Editing a minibinder against formate dehydrogenase

The target is formate dehydrogenase from Aestuariivirga, and the chain shown may be one domain of it.

Target sequence: MDSHLVHMANDIARFHQSFSEDEAMQMVAEHINKNWAPSMRQKLFEEFQEHPSEFNNLIAKSLLKINCAKYNPNQNEIRDKEGTGG

The starting minibinder, 91 residues long: EEEEEKEENIEIAEELMEYLVELYEAIANGDFDEAVELLEEMTDVAEEVGNERIKEGTMKLLQKLARQIIQMKREEREDDDDDEEEEEEEE

Here is the predicted structure of the unmutated complex.
Amino acid sequence: MDSHLVHMANDIARFHQSFSEDEAMQMVAEHINKNWAPSMRQKLFEEFQEHPSEFNNLIAKSLLKINCAKYNPNQNEIRDKEGTGG
Amino acid sequence: EEEEEKEENIEIAEELMEYLVELYEAIANGDFDEAVELLEEMTDVAEEVGNERIKEGTMKLLQKLARQIIQMKREEREDDDDDEEEEEEEE
Repeated sequence: MDSHLVHMANDIARFHQSFSEDEAMQMVAEHINKNWAPSMRQKLFEEFQEHPSEFNNLIAKSLLKINCAKYNPNQNEIRDKEGTGG
Repeated sequence: EEEEEKEENIEIAEELMEYLVELYEAIANGDFDEAVELLEEMTDVAEEVGNERIKEGTMKLLQKLARQIIQMKREEREDDDDDEEEEEEEE
């Protein structure tokens, strides 16, 4: 088995089948923010941009939620800098 | 009461996610004995879950991972001696 962050992330989704999608997305995002190193999170995000179809729907939405959080420096595309003045 | 069950389910999910990270790290290190121990601990946690959907989903994942770990252990053992012998005997 390749120790691939994508597989681990997709497996995490299985623990949240009884929660609403919004609740599950928040739990996954918090887990990744608290327990995954920043380099792991960045690599996972890069994999999502290159291979979005390999991601579980819950995980894909969780990554987008993290990317849209109040902390603006976390951008996966450059277009967002126009709005903040940055 | 509904909030208490939800909080319990949240804690269980978080615990399982932490175990899963440790499990993947053990696999990456080739420590398959540790991986099996982690699977057993995750199974114990999953069996205590009161929510049937979480329990079922977790058990299916653990079965998948157990089969993958067993297969990787077999392939690792075959690297040493069995590759030559198996080619000769399977004829």

The site is largely helical. The target offers nonpolar Met8, Ile12, Phe15 and Met27, charged Asp11, Arg14 and Glu23, and a loop from His16 to Phe19. The binder meets it with its first and third helices. All structures and binding changes here are computed, not measured. Each design is made from, and compared with, the best design so far.

1. Binder Leu61, in the third helix, rests against target Asp11, Arg14 and Phe15, while terminal Glu91 has no lasting contact. How does L61V/E91N look for binding? Promising: predicted binding improves, and both edits carry forward. Val61 still meets Asp11 and Arg14, Asn91 stays free, and binder Lys60 now lies near the like-charged Arg14. A shorter side chain may fit better at 61, though neither edit is tested alone.

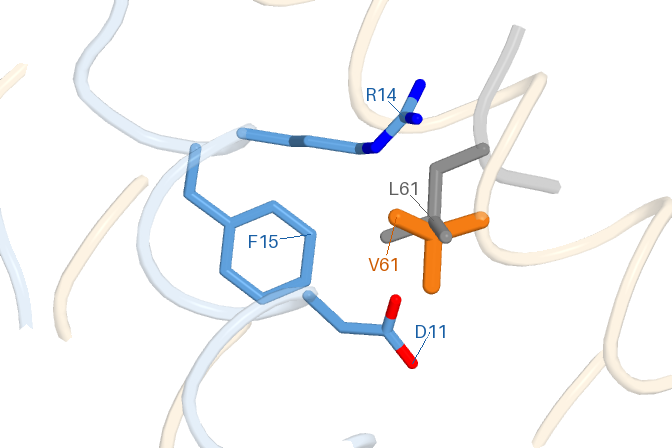
L61V beside target Asp11, Arg14 and Phe15, with the old side chain gray, the new one orange and target residues blue. Throughout, dashed lines are the polar contacts of just the one model drawn; some don't hold up in repeat predictions, and the text doesn't count them.

2. Binder Tyr24, in the first helix, lies against target His4, His7 and Met8 and hydrogen-bonds to Asp11. Binder Asn51, in a loop, grazes target Ser18. Which direction does binding move with Y24D/N51L? Sharply downward in the prediction, and no reliable bound arrangement emerges. Aspartate gives up the ring and could repel target Asp11, but N51L may share the blame.

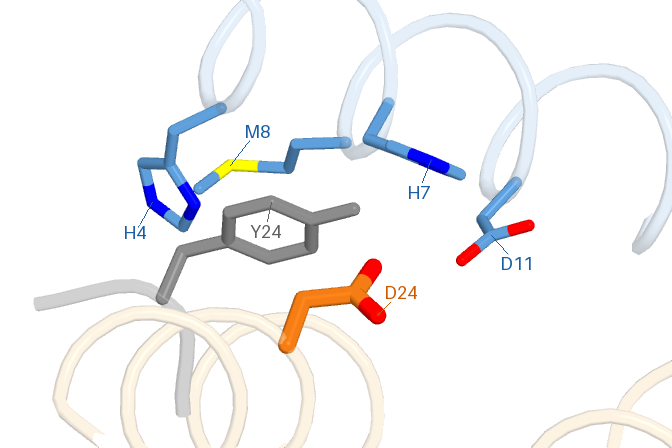
Y24D with target His4, His7, Met8 and Asp11.

3. Binder Asn9, Ile54 and Thr58 touch target Phe19, Ser18 and Phe15, respectively. Is N9H/I54R/T58S better, worse or a tie? Worse, as modelled. Each replacement keeps its partner, but binder Met17 loses target Phe15, and binder Lys64 replaces Lys60 near target Arg14. Thinner packing around Phe15 may contribute.

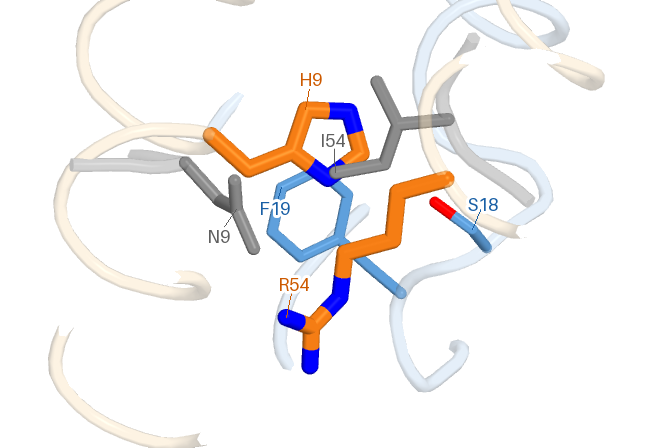
I54R and N9H with target Ser18 and Phe19, the old binder laid onto the new pose.

4. Binder Leu20, in the first helix, sits among target Met8, Asp11, Ile12 and Phe15. Binder Thr58 also meets Phe15, and binder Lys64 forms a salt bridge with Asp11. Would you keep L20F/T58V/K64E or drop it? Drop it; predicted binding suffers badly, and the binder cannot be placed with confidence. Glutamate probably repels Asp11, and phenylalanine may crowd the site, but the effects cannot be separated.

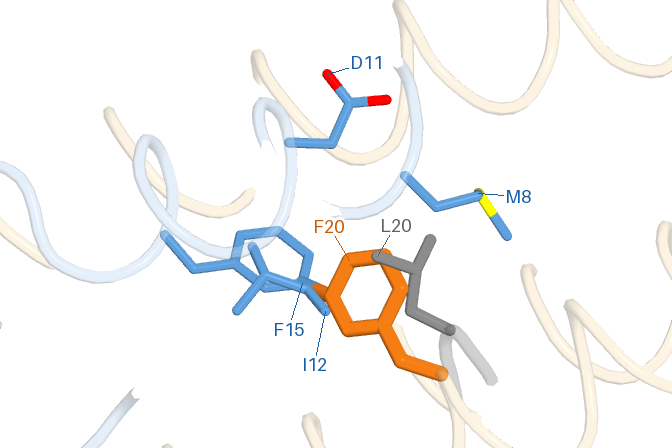
L20F with target Met8, Asp11, Ile12 and Phe15.

5. Assume N51L/V61H is introduced, where binder Asn51 brushes target Ser18 and binder Val61 contacts target Asp11 and Arg14. Is binding predicted to drop? Yes, steeply, leaving no convincing complex. Histidine may be too bulky at 61, although N51L also appears in design 2 and could be responsible.

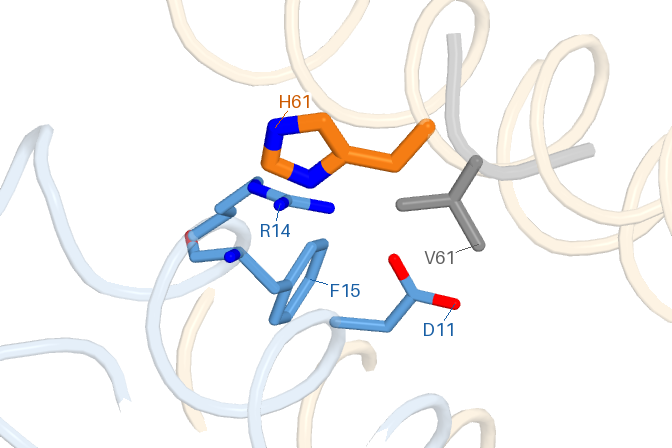
V61H with target Asp11, Arg14 and Phe15.

6. Binder Tyr24 and Lys64 both hold target Asp11, through a hydrogen bond and a salt bridge. How does Y24F/K64R look for binding? Very poor; predicted binding deteriorates greatly, and the binder's placement becomes uncertain. Arginine keeps the positive charge, whereas phenylalanine lacks tyrosine's hydroxyl, so the missing hydrogen bond is the likelier cause.

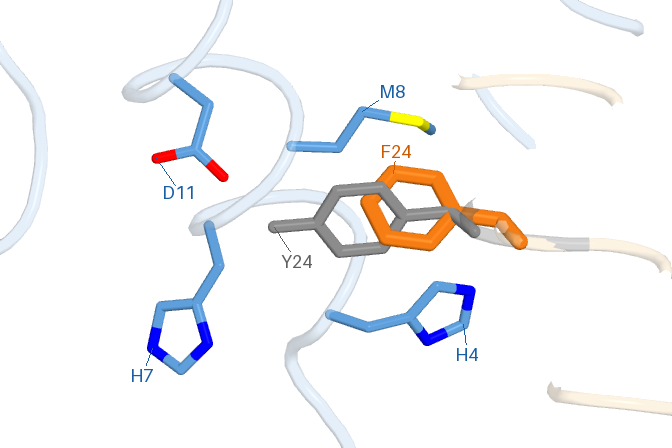
Y24F with target His4, His7, Met8 and Asp11, the variant laid onto the earlier design's pose.

7. Binder Glu18 skims target His31 and Asn35, while binder Ile54 and Lys64 meet target Ser18 and Asp11. Which direction does binding move with E18D/I54F/K64R? Nowhere; the prediction stays about flat, and the edits are left behind. Asp18 remains peripheral, Phe54 reaches target Phe15 as binder Met17 loses it, and Arg64 keeps the salt bridge while nearing target Arg14. That K64R is tolerated here points to Y24F as the problem in design 6.

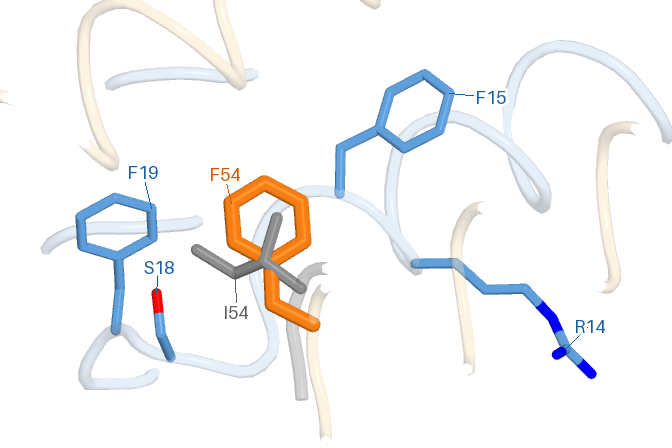
I54F with target Arg14, Phe15, Ser18 and Phe19.

8. Binder Thr58, in the third helix, leans on target Phe15, while Glu1 and Glu90, at the binder's ends, have no regular partners. Is E1S/T58A/E90F better, worse or a tie? Better by prediction, making it the best design so far. Ala58 retains Phe15, and the ends remain free. Binder Asn51 gains a hydrogen bond to target Ser18, and binder Ile54 reaches target Phe19. Alanine may let that target loop settle closer, though its contribution is not isolated.

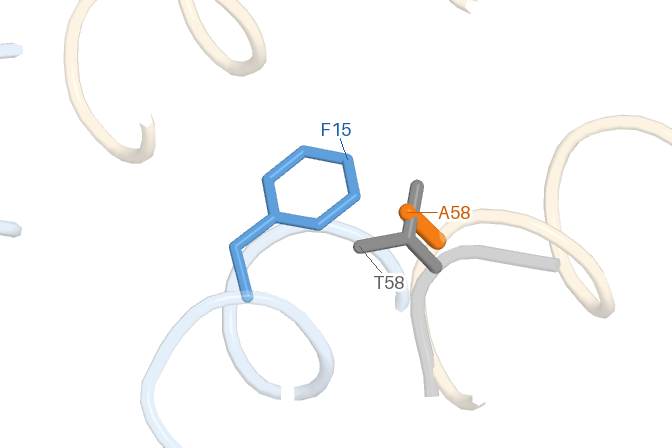
T58A with target Phe15.

9. Binder Leu20 touches target Met8, Asp11, Ile12 and Phe15, while Val45, in the binder's second helix, makes no stable contact. Would you keep L20T/V45A or drop it? Keep it; predicted binding improves, giving a new best design so far. Thr20 touches only Ile12, and Ala45 stays off the target. Binder Met42 and Lys64 now nestle against Phe15 and Asp11, respectively, while binder Ala13 loses target His16. The smaller side chains may together make room for their neighbours.

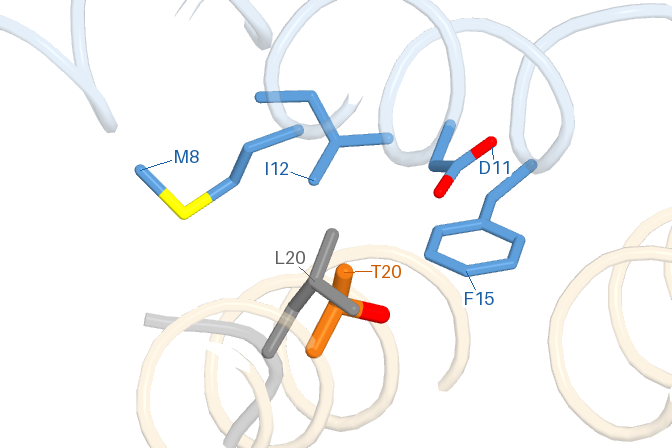
L20T with target Met8, Asp11, Ile12 and Phe15.

10. Assume I54V/E87A is introduced, where binder Ile54 now only grazes target Phe15, Ser18 and Phe19, and binder Glu87, in the fourth helix, has no lasting contact. Is binding predicted to drop? Yes. Val54 sits against Phe15 and Ser18, but binder Asn51 loses its hydrogen bond, and the new packing by binder Met42 and Lys64 disappears. These losses probably outweigh the local gain.

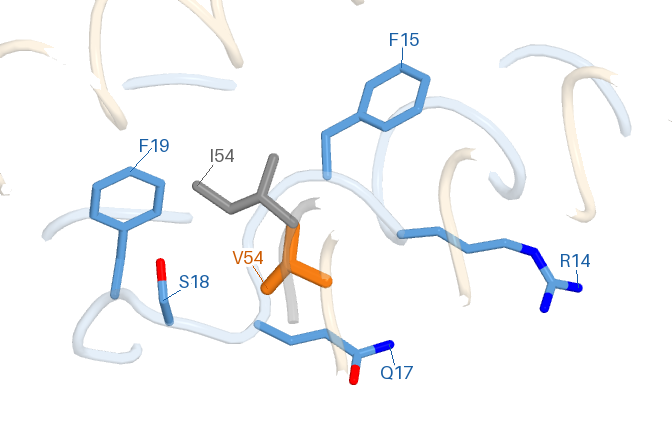
I54V with target Arg14, Phe15, Gln17, Ser18 and Phe19.

11. Binder Lys60, in the third helix, lies near the positive target Arg14. Binder Glu18 brushes target His31, and binder Glu87 is unengaged. How does E18G/K60Q/E87A look for binding? Unremarkable, with predicted binding about unchanged, so it is not kept. Gln60 hydrogen-bonds to Arg14, and the other positions gain nothing. The contacts do not explain why replacing a repulsion with a bond brings no benefit.

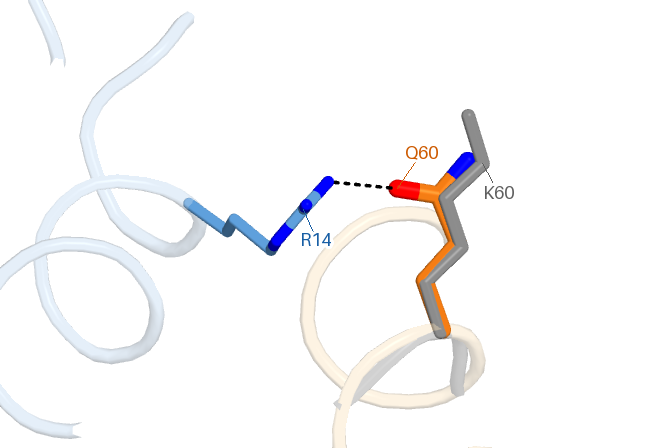
K60Q with target Arg14.

12. In the binder's third helix, Arg53 lightly touches target Arg14, Gln17 and Ser18, and binder Gly57 skims target Arg14 and Phe15. Which direction does binding move with R53K/G57P? Downward, as computed. Lys53 meets Ser18, and Pro57 meets Arg14 and Gln17, but binder Met17 and Met42 lose Phe15, and binder Asn51 loses its hydrogen bond. Proline, lacking a backbone amide hydrogen, may distort the helix.

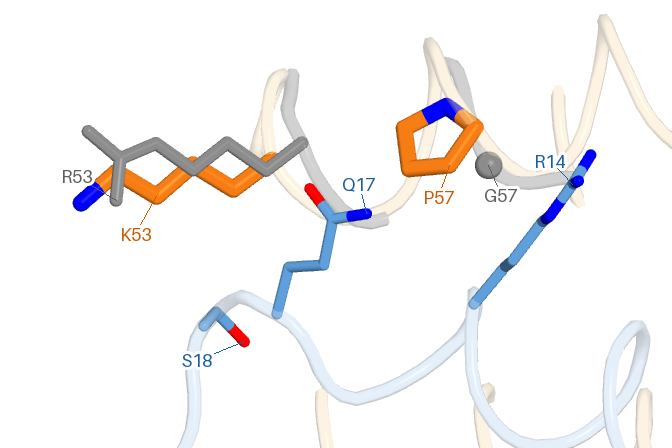
R53K and G57P with target Arg14, Gln17 and Ser18.

13. Binder Ala28, in the first helix, and Glu87 have no regular partners, while binder Lys60 still neighbours target Arg14. Is A28E/K60Q/E87A better, worse or a tie? A predicted tie, so the best design so far stands. Glu28 just reaches target His4, and Gln60 again bonds to Arg14, suggesting that this bond adds little.

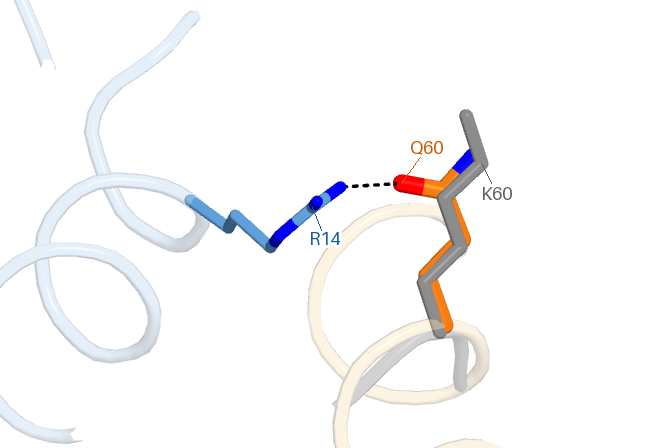
K60Q beside target Arg14.

14. Binder Ile10, in the first helix, rests on target Phe19 and Met27, while binder Gln71 and Asp80 lie outside the interface. Would you keep I10K/Q71K/D80G or drop it? Either way; predicted binding hardly shifts, and the edits are not carried forward. Lys10 preserves both contacts and adds a salt bridge to target Glu23. That may add little because binder Lys6 already pairs with Glu23.

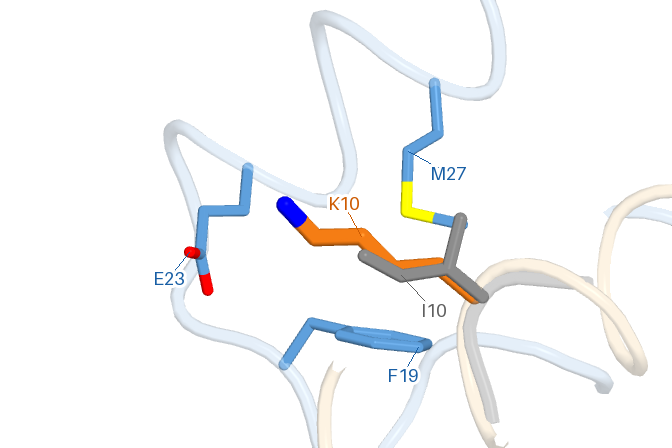
I10K with target Phe19, Glu23 and Met27.

15. Assume I10K/T20I is introduced, where binder Ile10 contacts target Phe19 and Met27, and binder Thr20 contacts target Ile12. Is binding predicted to drop? Yes. Lys10 behaves as before, and Ile20 adds target Met8 and Phe15, but binder Val21 loses Met8 and binder Lys64 loses its packing against target Asp11. Since I10K is tolerated in design 14, extra bulk at 20 is the likelier cause.

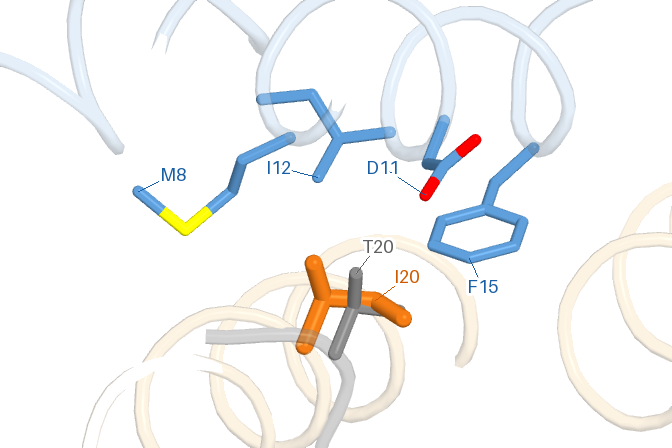
T20I with target Met8, Asp11, Ile12 and Phe15.

16. Neither binder Ala28 nor Glu86 consistently touches the target. How does A28E/E86S look for binding? Unremarkable; predicted binding stays about level, and the edits are set aside. Glu28 merely brushes target His4 and Ser86 stays free, so both are probably too peripheral to matter.

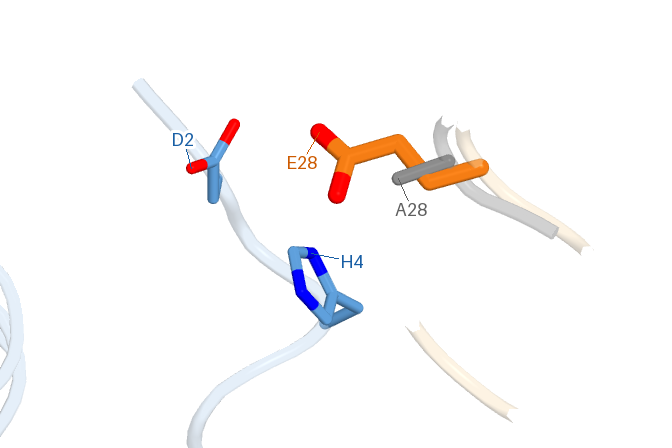
A28E with target Asp2 and His4.

The best overall is design 9, which carries E1S/L20T/V45A/T58A/L61V/E90F/E91N. Its interface is confidently modelled, and it is predicted to bind far better than the starting binder.

Final sequence: SEEEEKEENIEIAEELMEYTVELYEAIANGDFDEAVELLEEMTDAAEEVGNERIKEGAMKVLQKLARQIIQMKREEREDDDDDEEEEEEFN

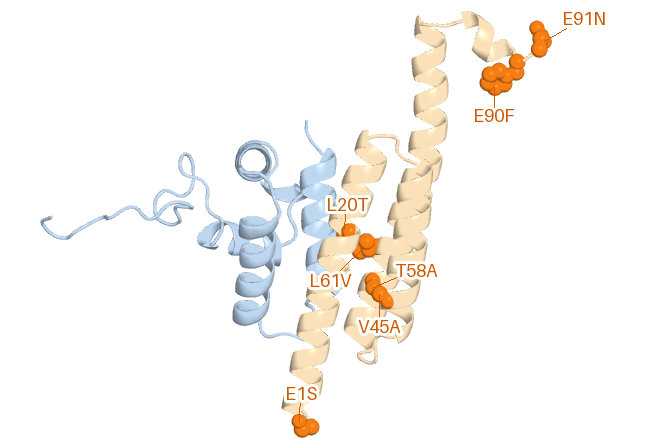
The final complex, with the target pale blue, the binder pale orange and side chains that differ from the start as orange spheres.

The predictions favor a binder that holds target Asp11 with a tyrosine at 24 and a positive side chain at 64. They favor nonpolar cover for target Phe15, supplied by binder Ala13, Leu16, Met17, Met42, Ala58 and Val61. Compact side chains appear to suit the centre: threonine at 20, alanine at 58 and valine at 61, though each arrives with other edits. Toward the edges, binder Asn51 bonds to target Ser18, binder Lys6 pairs with target Glu23, and either isoleucine or lysine at 10 covers target Phe19 and Met27.

The predictions argue against removing the hydroxyl at binder position 24, placing negative charge near target Asp11, adding bulk at 20 or 61, or putting proline at 57. Designs with leucine at 51, or valine or arginine at 54, also fare worse. Extra polar bonds to target Arg14 or Glu23 bring no clear predicted gain, so preserving the fit around target Asp11 and Phe15 appears to matter more than adding contacts.